Biochemist: The target is a Schlafen AlbA-2 domain-containing protein from Shinella sp.: MEQVQEADVQQLVADGQTEGMHVEFKRDMYGNSDADKKEFLKDLSSFANSAGGQLVVGIDEAQGVASGVFPIAGDPDATLQRLEQIVRAAIEPRIVGVQMRAVAIAAGGFVYIVRVPKSWNPPHRVSYQGTNCWFPRRTEPVFPPRSEPPLSMVF

The starting design is a 66-residue minibinder: NDEHGEATEEERREAARFFVEALNRLWDPGSPEEFRRLVREAAKSSSPAMRRALRVILTIRRGMNQ

Computed backbone of the complex, before any changes:
């Protein structure tokens, strides 16, 4: 049986600690369903609970690389207001320093960019429609053990 | 995938790294020369992945300047 080496552990940590290098692409905008809102909350809180990251909506990707622009129709101010309300209502503590911007595309429509900083006060819990847990980036959700967050979420 | 003109895994990583760095510079502009240098270096690449990422970044930048 092969023994786990320190270098293997260090590689896993390096992969999860690439600060500011995380981007999530969404070709389509999150809708108003509970599932869409939970996905948005998961995406944002997971960035805050790890090394930060950016969410880019209206951009397609191939194997981790941006590959095309698919602008989102609709009123950008109303869209930004909706997204801000979802985050404000359902994440505790609030993620400080989230930036959202609608970028007008010459052919029409918008690309939306959301920048989520690495939080100074993690962990950030999502409480929405029966969900009450912390989302680390790219691992299983973590639930509170009664009244304390898991140690891995408080770094 | 690298035998048929498709990007290699290393080329994809390089393009993804460029995209994030460029996106960060659009949010927090440092020296304009630093952004131009980043784009100039990306433009030298023959990688299809880099060309796509660069086109997307430049499309976003045009929208942010309006």
């Amino acid at each position: 049986m092969e023994q786990v080496q320190e270098a293997d552990v260090q590689q896993l940590v390096a992969d999860g600690q690439t600060e500011g290098m995380h981007v999530e692409f969404k070709r389509d905008m999150y809708g108003n369903s509970d599932a869409d809102k939970k996905e948005f909350l998961k995406d944002l809180s997971s960035f805050a609970n790890s090394a930060g990251g950016q969410l880019v909506v209206g951009i397609d990707e191939a194997q981790g690389v941006a590959s095309g622009v698919f602008p989102i129709a609709g009123d950008p101010d109303a869209t930004l207001q909706r997204l801000e309300q979802i985050v404000r209502a359902a994440i505790e503590p609030r993620i400080v320093g989230v930036q959202m911007r609608a970028v007008a595309i010459a052919a029409g429509g918008f690309v939306y960019i959301v920048r989520v900083p690495k939080s100074w006060n993690p962990p950030h819990r999502v409480s929405y429609q029966g969900t009450n847990c912390w989302f680390p980036r790219r691992t299983e959700p973590v639930f509170p053990p009664r009244s304390e967050p898991p140690l891995s979420m408080v770094f | 995938n690298d035998e048929h003109g498709e990007a290699t895994e290393e080329e994809r990583r390089e393009a993804a790294r460029f995209f994030v760095e460029a996106l960060n510079r659009l949010w927090d502009p440092g020296s304009p020369e630093e952004f131009r240098r980043l784009v100039r270096e990306a433009a030298k690449s023959s990688s299809p992945a880099m060309r796509r990422a660069l086109r997307v970044i430049l499309t976003i930048r045009r929208g942010m300047n309006q």

Where do they meet?

Structural biologist: Mostly on the target's strands. From binder helix 1, Phe19 rests on target Phe25 and Ala66, while Trp27 lies against target Gln99, Arg101, Ile113 and Arg115. Binder Asn24 and Trp27 hydrogen-bond to target Gln54, and Asp28 in the following loop forms a salt bridge with target Arg115. Binder helix 3 covers target Ile59, Val69 and Val103. All structures and binding effects here are computed, not measured.

Biochemist: Take that design as the incumbent. How does a candidate with R17Y, L23Q and I60M compare?

Structural biologist: Predicted binding is greatly reduced. Originally, binder Leu23 sits against target Gln54, binder Ile60 grazes target Val103 and Ile113, and binder Arg17 has no stable partner. The candidate cannot be placed reliably. Polar glutamine may be a poor substitute for leucine at the interface, but the three mutations cannot be separated.

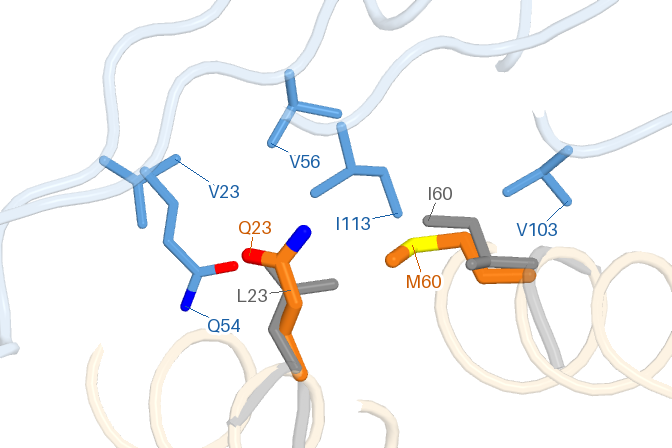
L23Q and I60M overlaid on the earlier pose, with old side chains gray, new ones orange, and target Val23, Gln54, Val56, Val103 and Ile113 blue. These views use one predicted model apiece and draw its polar contacts as dashes; the text counts only contacts that most of the models share.

Biochemist: What about R17A, F19Y and D28N?

Structural biologist: Computed binding goes down sharply, with no dependable binding mode. Tyrosine adds a hydroxyl where binder Phe19 meets the nonpolar target Phe25 and Ala66, and asparagine removes the charge that pairs with target Arg115. Either could be costly, and shortening binder Arg17 may also contribute.

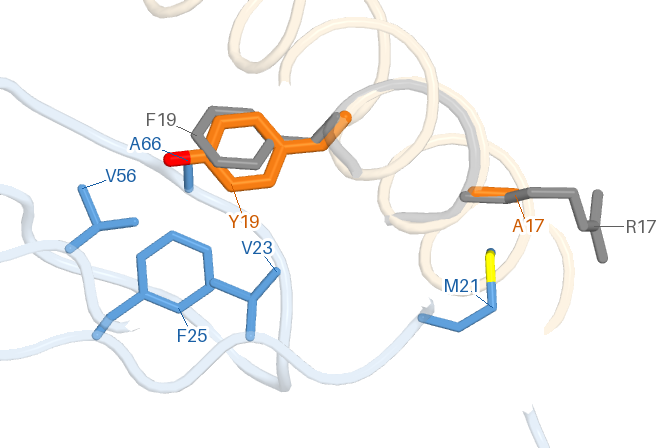
F19Y and R17A on the earlier pose, with target Met21, Val23, Phe25, Val56 and Ala66.

Biochemist: And R52Y alone, in helix 3?

Structural biologist: It is predicted to be strongly deleterious. Binder Arg52 lies against target Ser67, whereas the tyrosine version has no convincing placement. A rigid ring may fit poorly where a flexible chain could adjust.

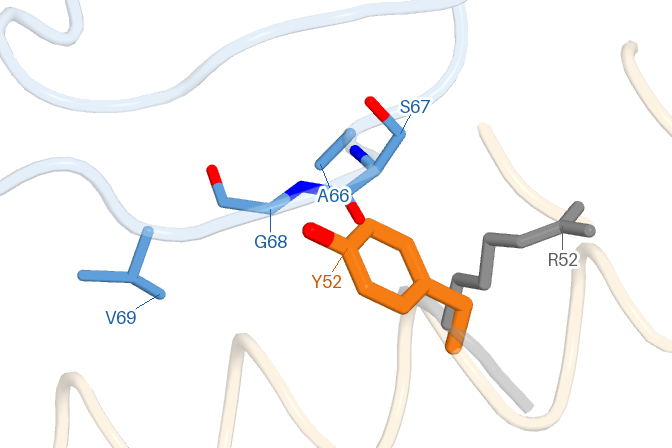
R52Y on the earlier pose, beside target Ala66, Ser67, Gly68 and Val69.

Biochemist: What does R61A do in the same helix?

Structural biologist: Predicted affinity is much higher, and this becomes the incumbent. Neither arginine nor alanine here steadily touches the target, but binder Thr59 gains contact with target Ile105. Alanine favors helices and might help this one settle, though that is an inference.

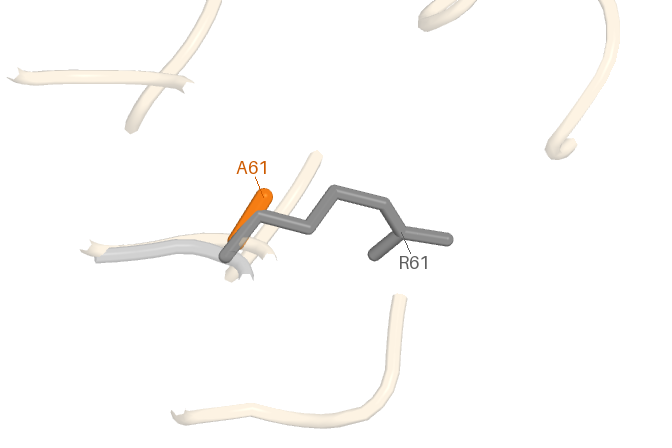
R61A with the old binder overlaid on the new pose and no target residue close enough to draw.

Biochemist: With that carried forward, how does S31A fare?

Structural biologist: Predicted binding is reduced. This binder loop position has no regular target contact with either residue. Elsewhere, binder Trp27 gains a hydrogen bond to target Gln54 relative to the incumbent, and binder Asn24 loses one to target Arg115. That exchange does not clearly explain the decline.

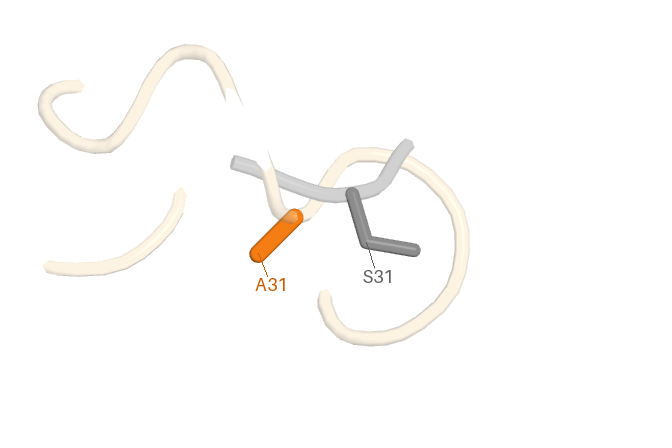
S31A, with no target residue within drawing distance.

Biochemist: What happens with E34W, in helix 2?

Structural biologist: Computed binding goes far down. Binder Glu34 has no lasting target contact, and the tryptophan candidate yields no trustworthy complex, so the contacts leave this unexplained.

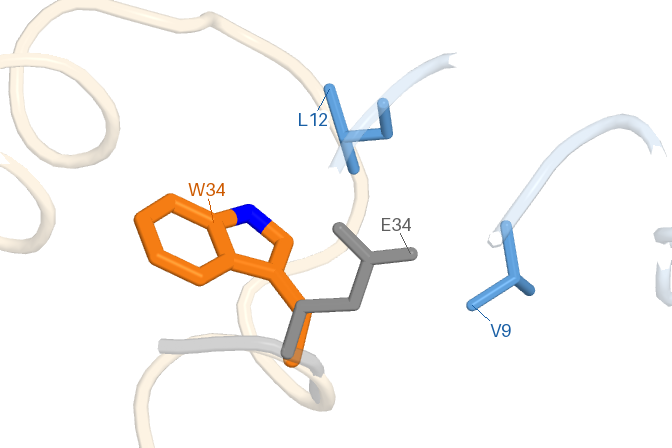
E34W on the earlier pose, with target Val9 and Leu12.

Biochemist: And E9P, in helix 1?

Structural biologist: Predicted binding is essentially unchanged, so the incumbent stays. Neither residue engages the target steadily. Binder Ala49 loses its contact with target Val65 at no evident cost.

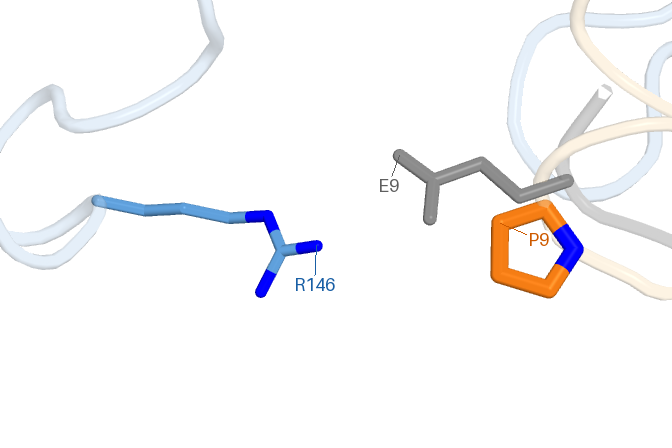
E9P, shown with target Arg146.

Biochemist: How do E6P, V20A and S46K do together?

Structural biologist: Predicted binding is improved, and all three are kept. Binder positions 6 and 46 lie in loops, without stable target contacts before or after. In helix 1, binder Val20 touches target Met21 and Val23, while alanine retains only Met21. Binder Glu21 now also meets target Met21, and binder Trp27 hydrogen-bonds to target Gln54, although binder Asn24 loses its bond to target Arg115. A smaller side chain may let the helix sit more comfortably, but no single mutation can take the credit.

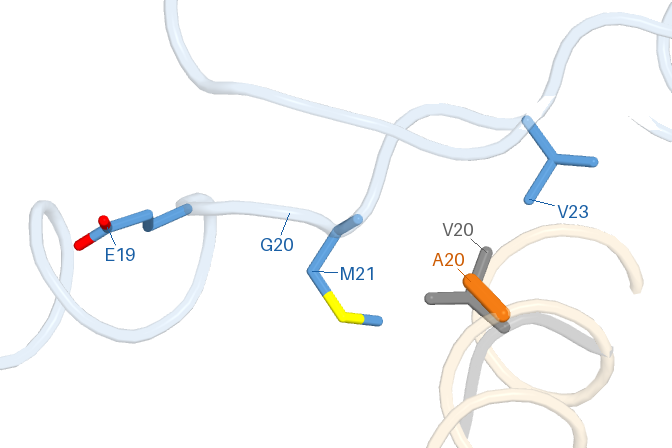
V20A beside target Glu19, Gly20, Met21 and Val23.

Biochemist: What does R12Y do to this incumbent?

Structural biologist: Predicted affinity is much lower. Arg12, in binder helix 1, lies along target Gln63 and Val65, and with tyrosine the binder's position becomes uncertain. Arginine's long, flexible stem may follow that surface better than a ring does.

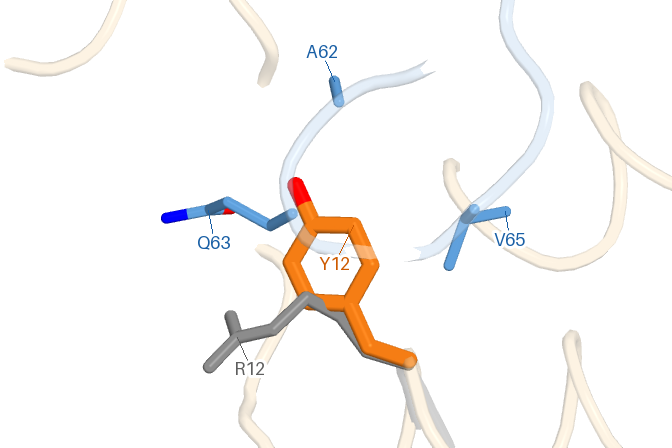
R12Y on the earlier pose, near target Ala62, Gln63 and Val65.

Biochemist: And M64N, toward the end of helix 3?

Structural biologist: Computed binding goes down. Binder Met64 nestles against target Arg101 and Val103, and asparagine trades that for a hydrogen bond to Arg101. Binder Arg12 and the Leu26 backbone gain hydrogen bonds to target Gln63 and Arg101 respectively, and binder Leu23 reaches target Val23. These additions apparently do not replace methionine's nonpolar packing.

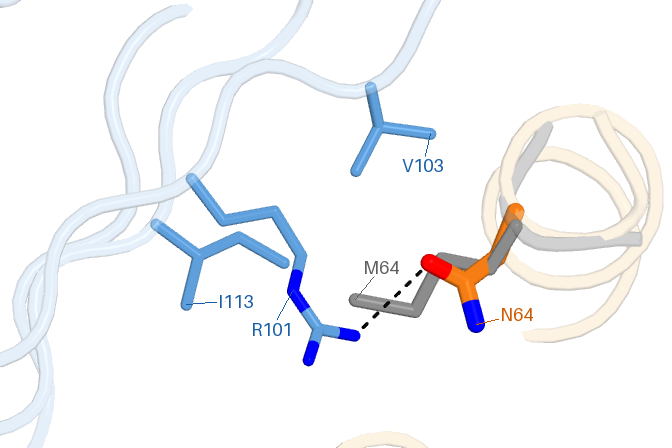
M64N with target Arg101, Val103 and Ile113.

Biochemist: How does R52Y behave on the present incumbent?

Structural biologist: It is predicted to be deleterious, though less severely than before. Arginine's contact with target Ser67 gives way to a glancing touch on target Ala66. Binder Arg12 gains a hydrogen bond to target Gln63 and binder Ile60 meets target Val103, but binder Thr59 leaves target Val69. Both attempts suggest that the ring suits this spot less well than arginine.

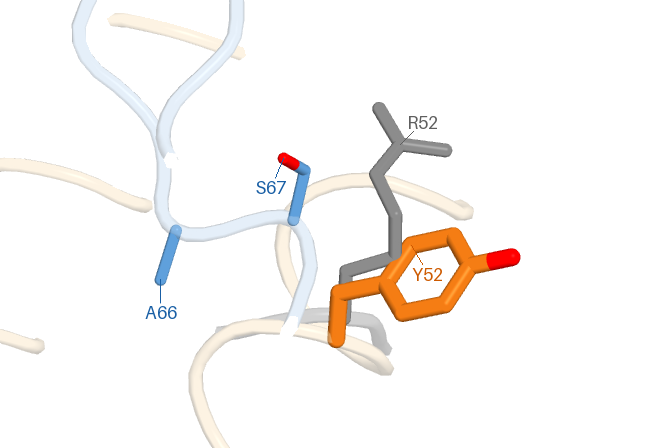
R52Y beside target Ala66 and Ser67.

Biochemist: What about A20Y?

Structural biologist: Predicted binding is sharply reduced. Binder Ala20 sits against target Met21, while tyrosine leaves no credible docked arrangement. Since valine and alanine are both accommodated, crowding is a plausible cause.

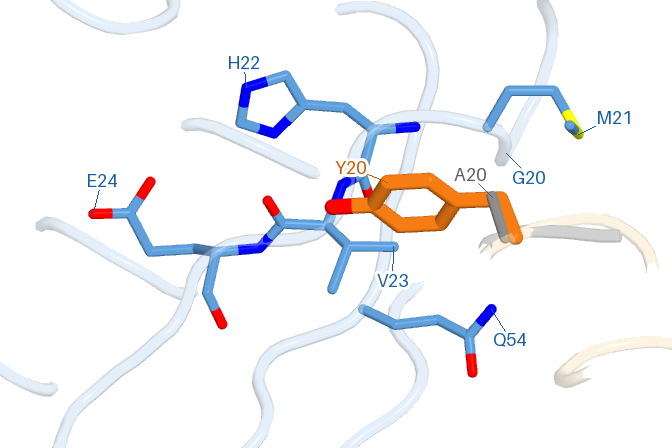
A20Y on the earlier pose, among target Gly20, Met21, His22, Val23, Glu24 and Gln54.

Biochemist: And R12H?

Structural biologist: Predicted affinity is lower. Histidine keeps arginine's contacts with target Gln63 and Val65 and adds a hydrogen bond to Gln63. Binder Ala49 loses target Val65, but that also happens with E9P, which is predicted to be neutral. As with tyrosine, the missing reach or charge of arginine may matter.

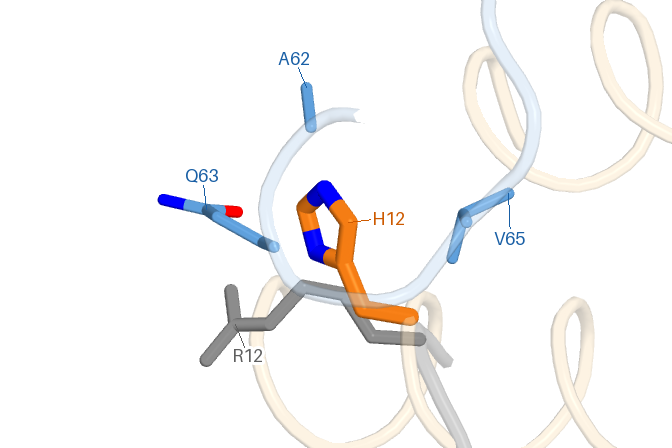
R12H near target Ala62, Gln63 and Val65.

Biochemist: What comes of combining R12S, V56I and M64Y?

Structural biologist: Computed binding goes down steeply, and no reliable complex emerges. Binder Val56, in helix 3, fits against target Ile59, Ala66, Gly68 and Val69, where isoleucine's extra carbon may lack room. Serine may fall short of target Gln63 and Val65, and tyrosine is stiffer than the methionine on target Arg101 and Val103. Any of the three could be responsible.

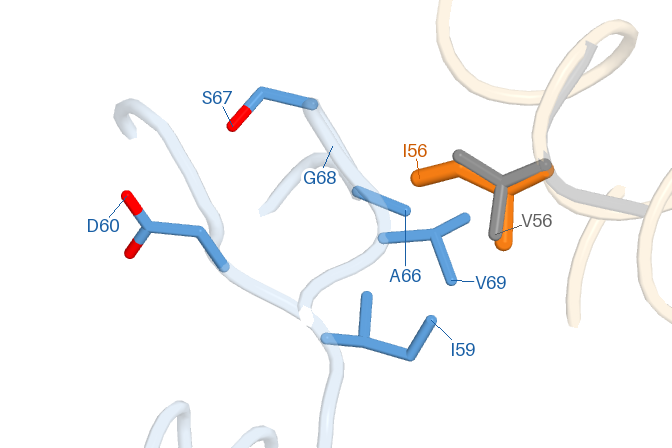
V56I on the earlier pose, with target Ile59, Asp60, Ala66, Ser67, Gly68 and Val69.

Biochemist: How about P32A, in helix 2?

Structural biologist: It is predicted to be beneficial and joins the incumbent. Neither proline nor alanine holds a target contact. Elsewhere, the binder's Ala20 gains a backbone hydrogen bond with target Gln54, its Asn24 regains the bond to target Arg115, and its Trp27 reaches target Val114. Releasing proline's backbone constraint may let neighboring helix 1 seat better.

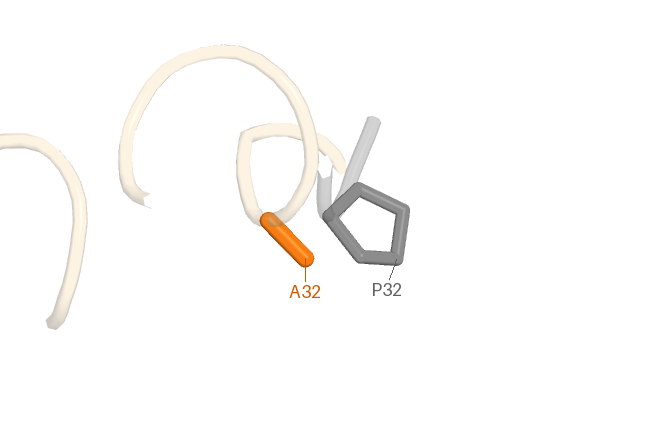
P32A, with no target residue near enough to show.

Biochemist: And G63Y, in helix 3?

Structural biologist: Predicted binding is reduced. Binder Gly63 only brushes target Val103 and Ala104, whereas tyrosine lies against target Ala104, Ile105 and Ala106. The added contact does not account for the loss.

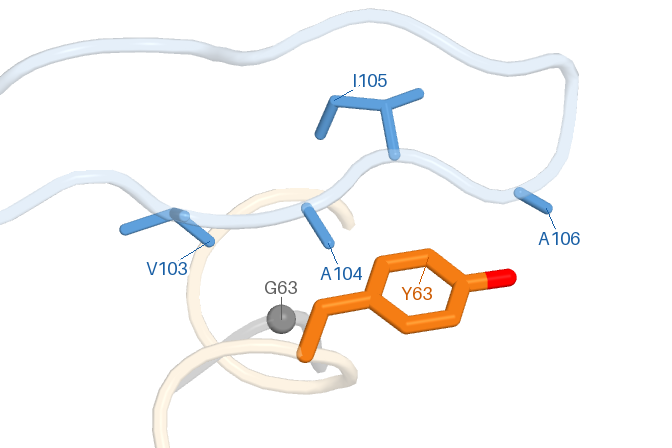
G63Y with target Val103, Ala104, Ile105 and Ala106.

Biochemist: Which design comes out best overall?

Structural biologist: The one carrying E6P, V20A, P32A, S46K and R61A. Its interface is confidently modelled, and its predicted affinity is much higher than the starting design's: NDEHGPATEEERREAARFFAEALNRLWDPGSAEEFRRLVREAAKSKSPAMRRALRVILTIARGMNQ

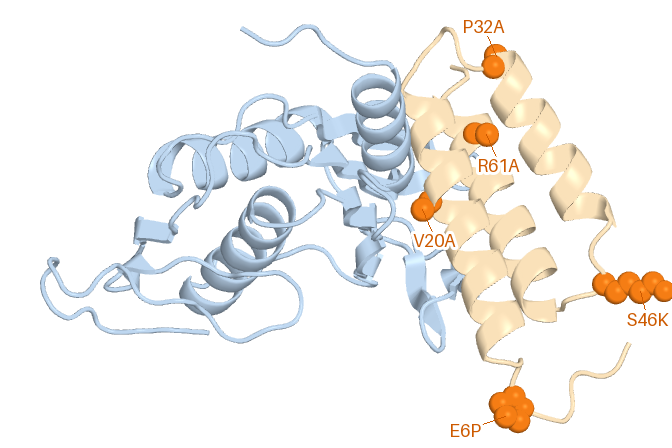
The final complex, with the target pale blue, the binder pale orange and side chains that differ from the start as orange spheres.

Biochemist: So what does this target want from a binder?

Structural biologist: The predictions favor two closely fitting helices with nonpolar packing and a few polar anchors. On binder helix 1, that means a long, flexible Arg12, a small residue at 20 against target Met21, and hydrophobic Phe19, Leu23 and Trp27. Binder Asn24 and Asp28 supply polar partners for target Gln54 and Arg115. On binder helix 3, they favor Arg52, a compact Val56 and a pliable, nonpolar Met64. Single mutations support the choices at 12, 20, 52 and 64, while the others rest on modelled contacts or combined mutations.

Away from the interface, the predictions favor alanine at binder positions 32 and 61, but not at 31. They disfavor tyrosine at 12, 20, 52 and 63, histidine at 12, tryptophan at 34, and trading the packing of Met64 for a hydrogen bond.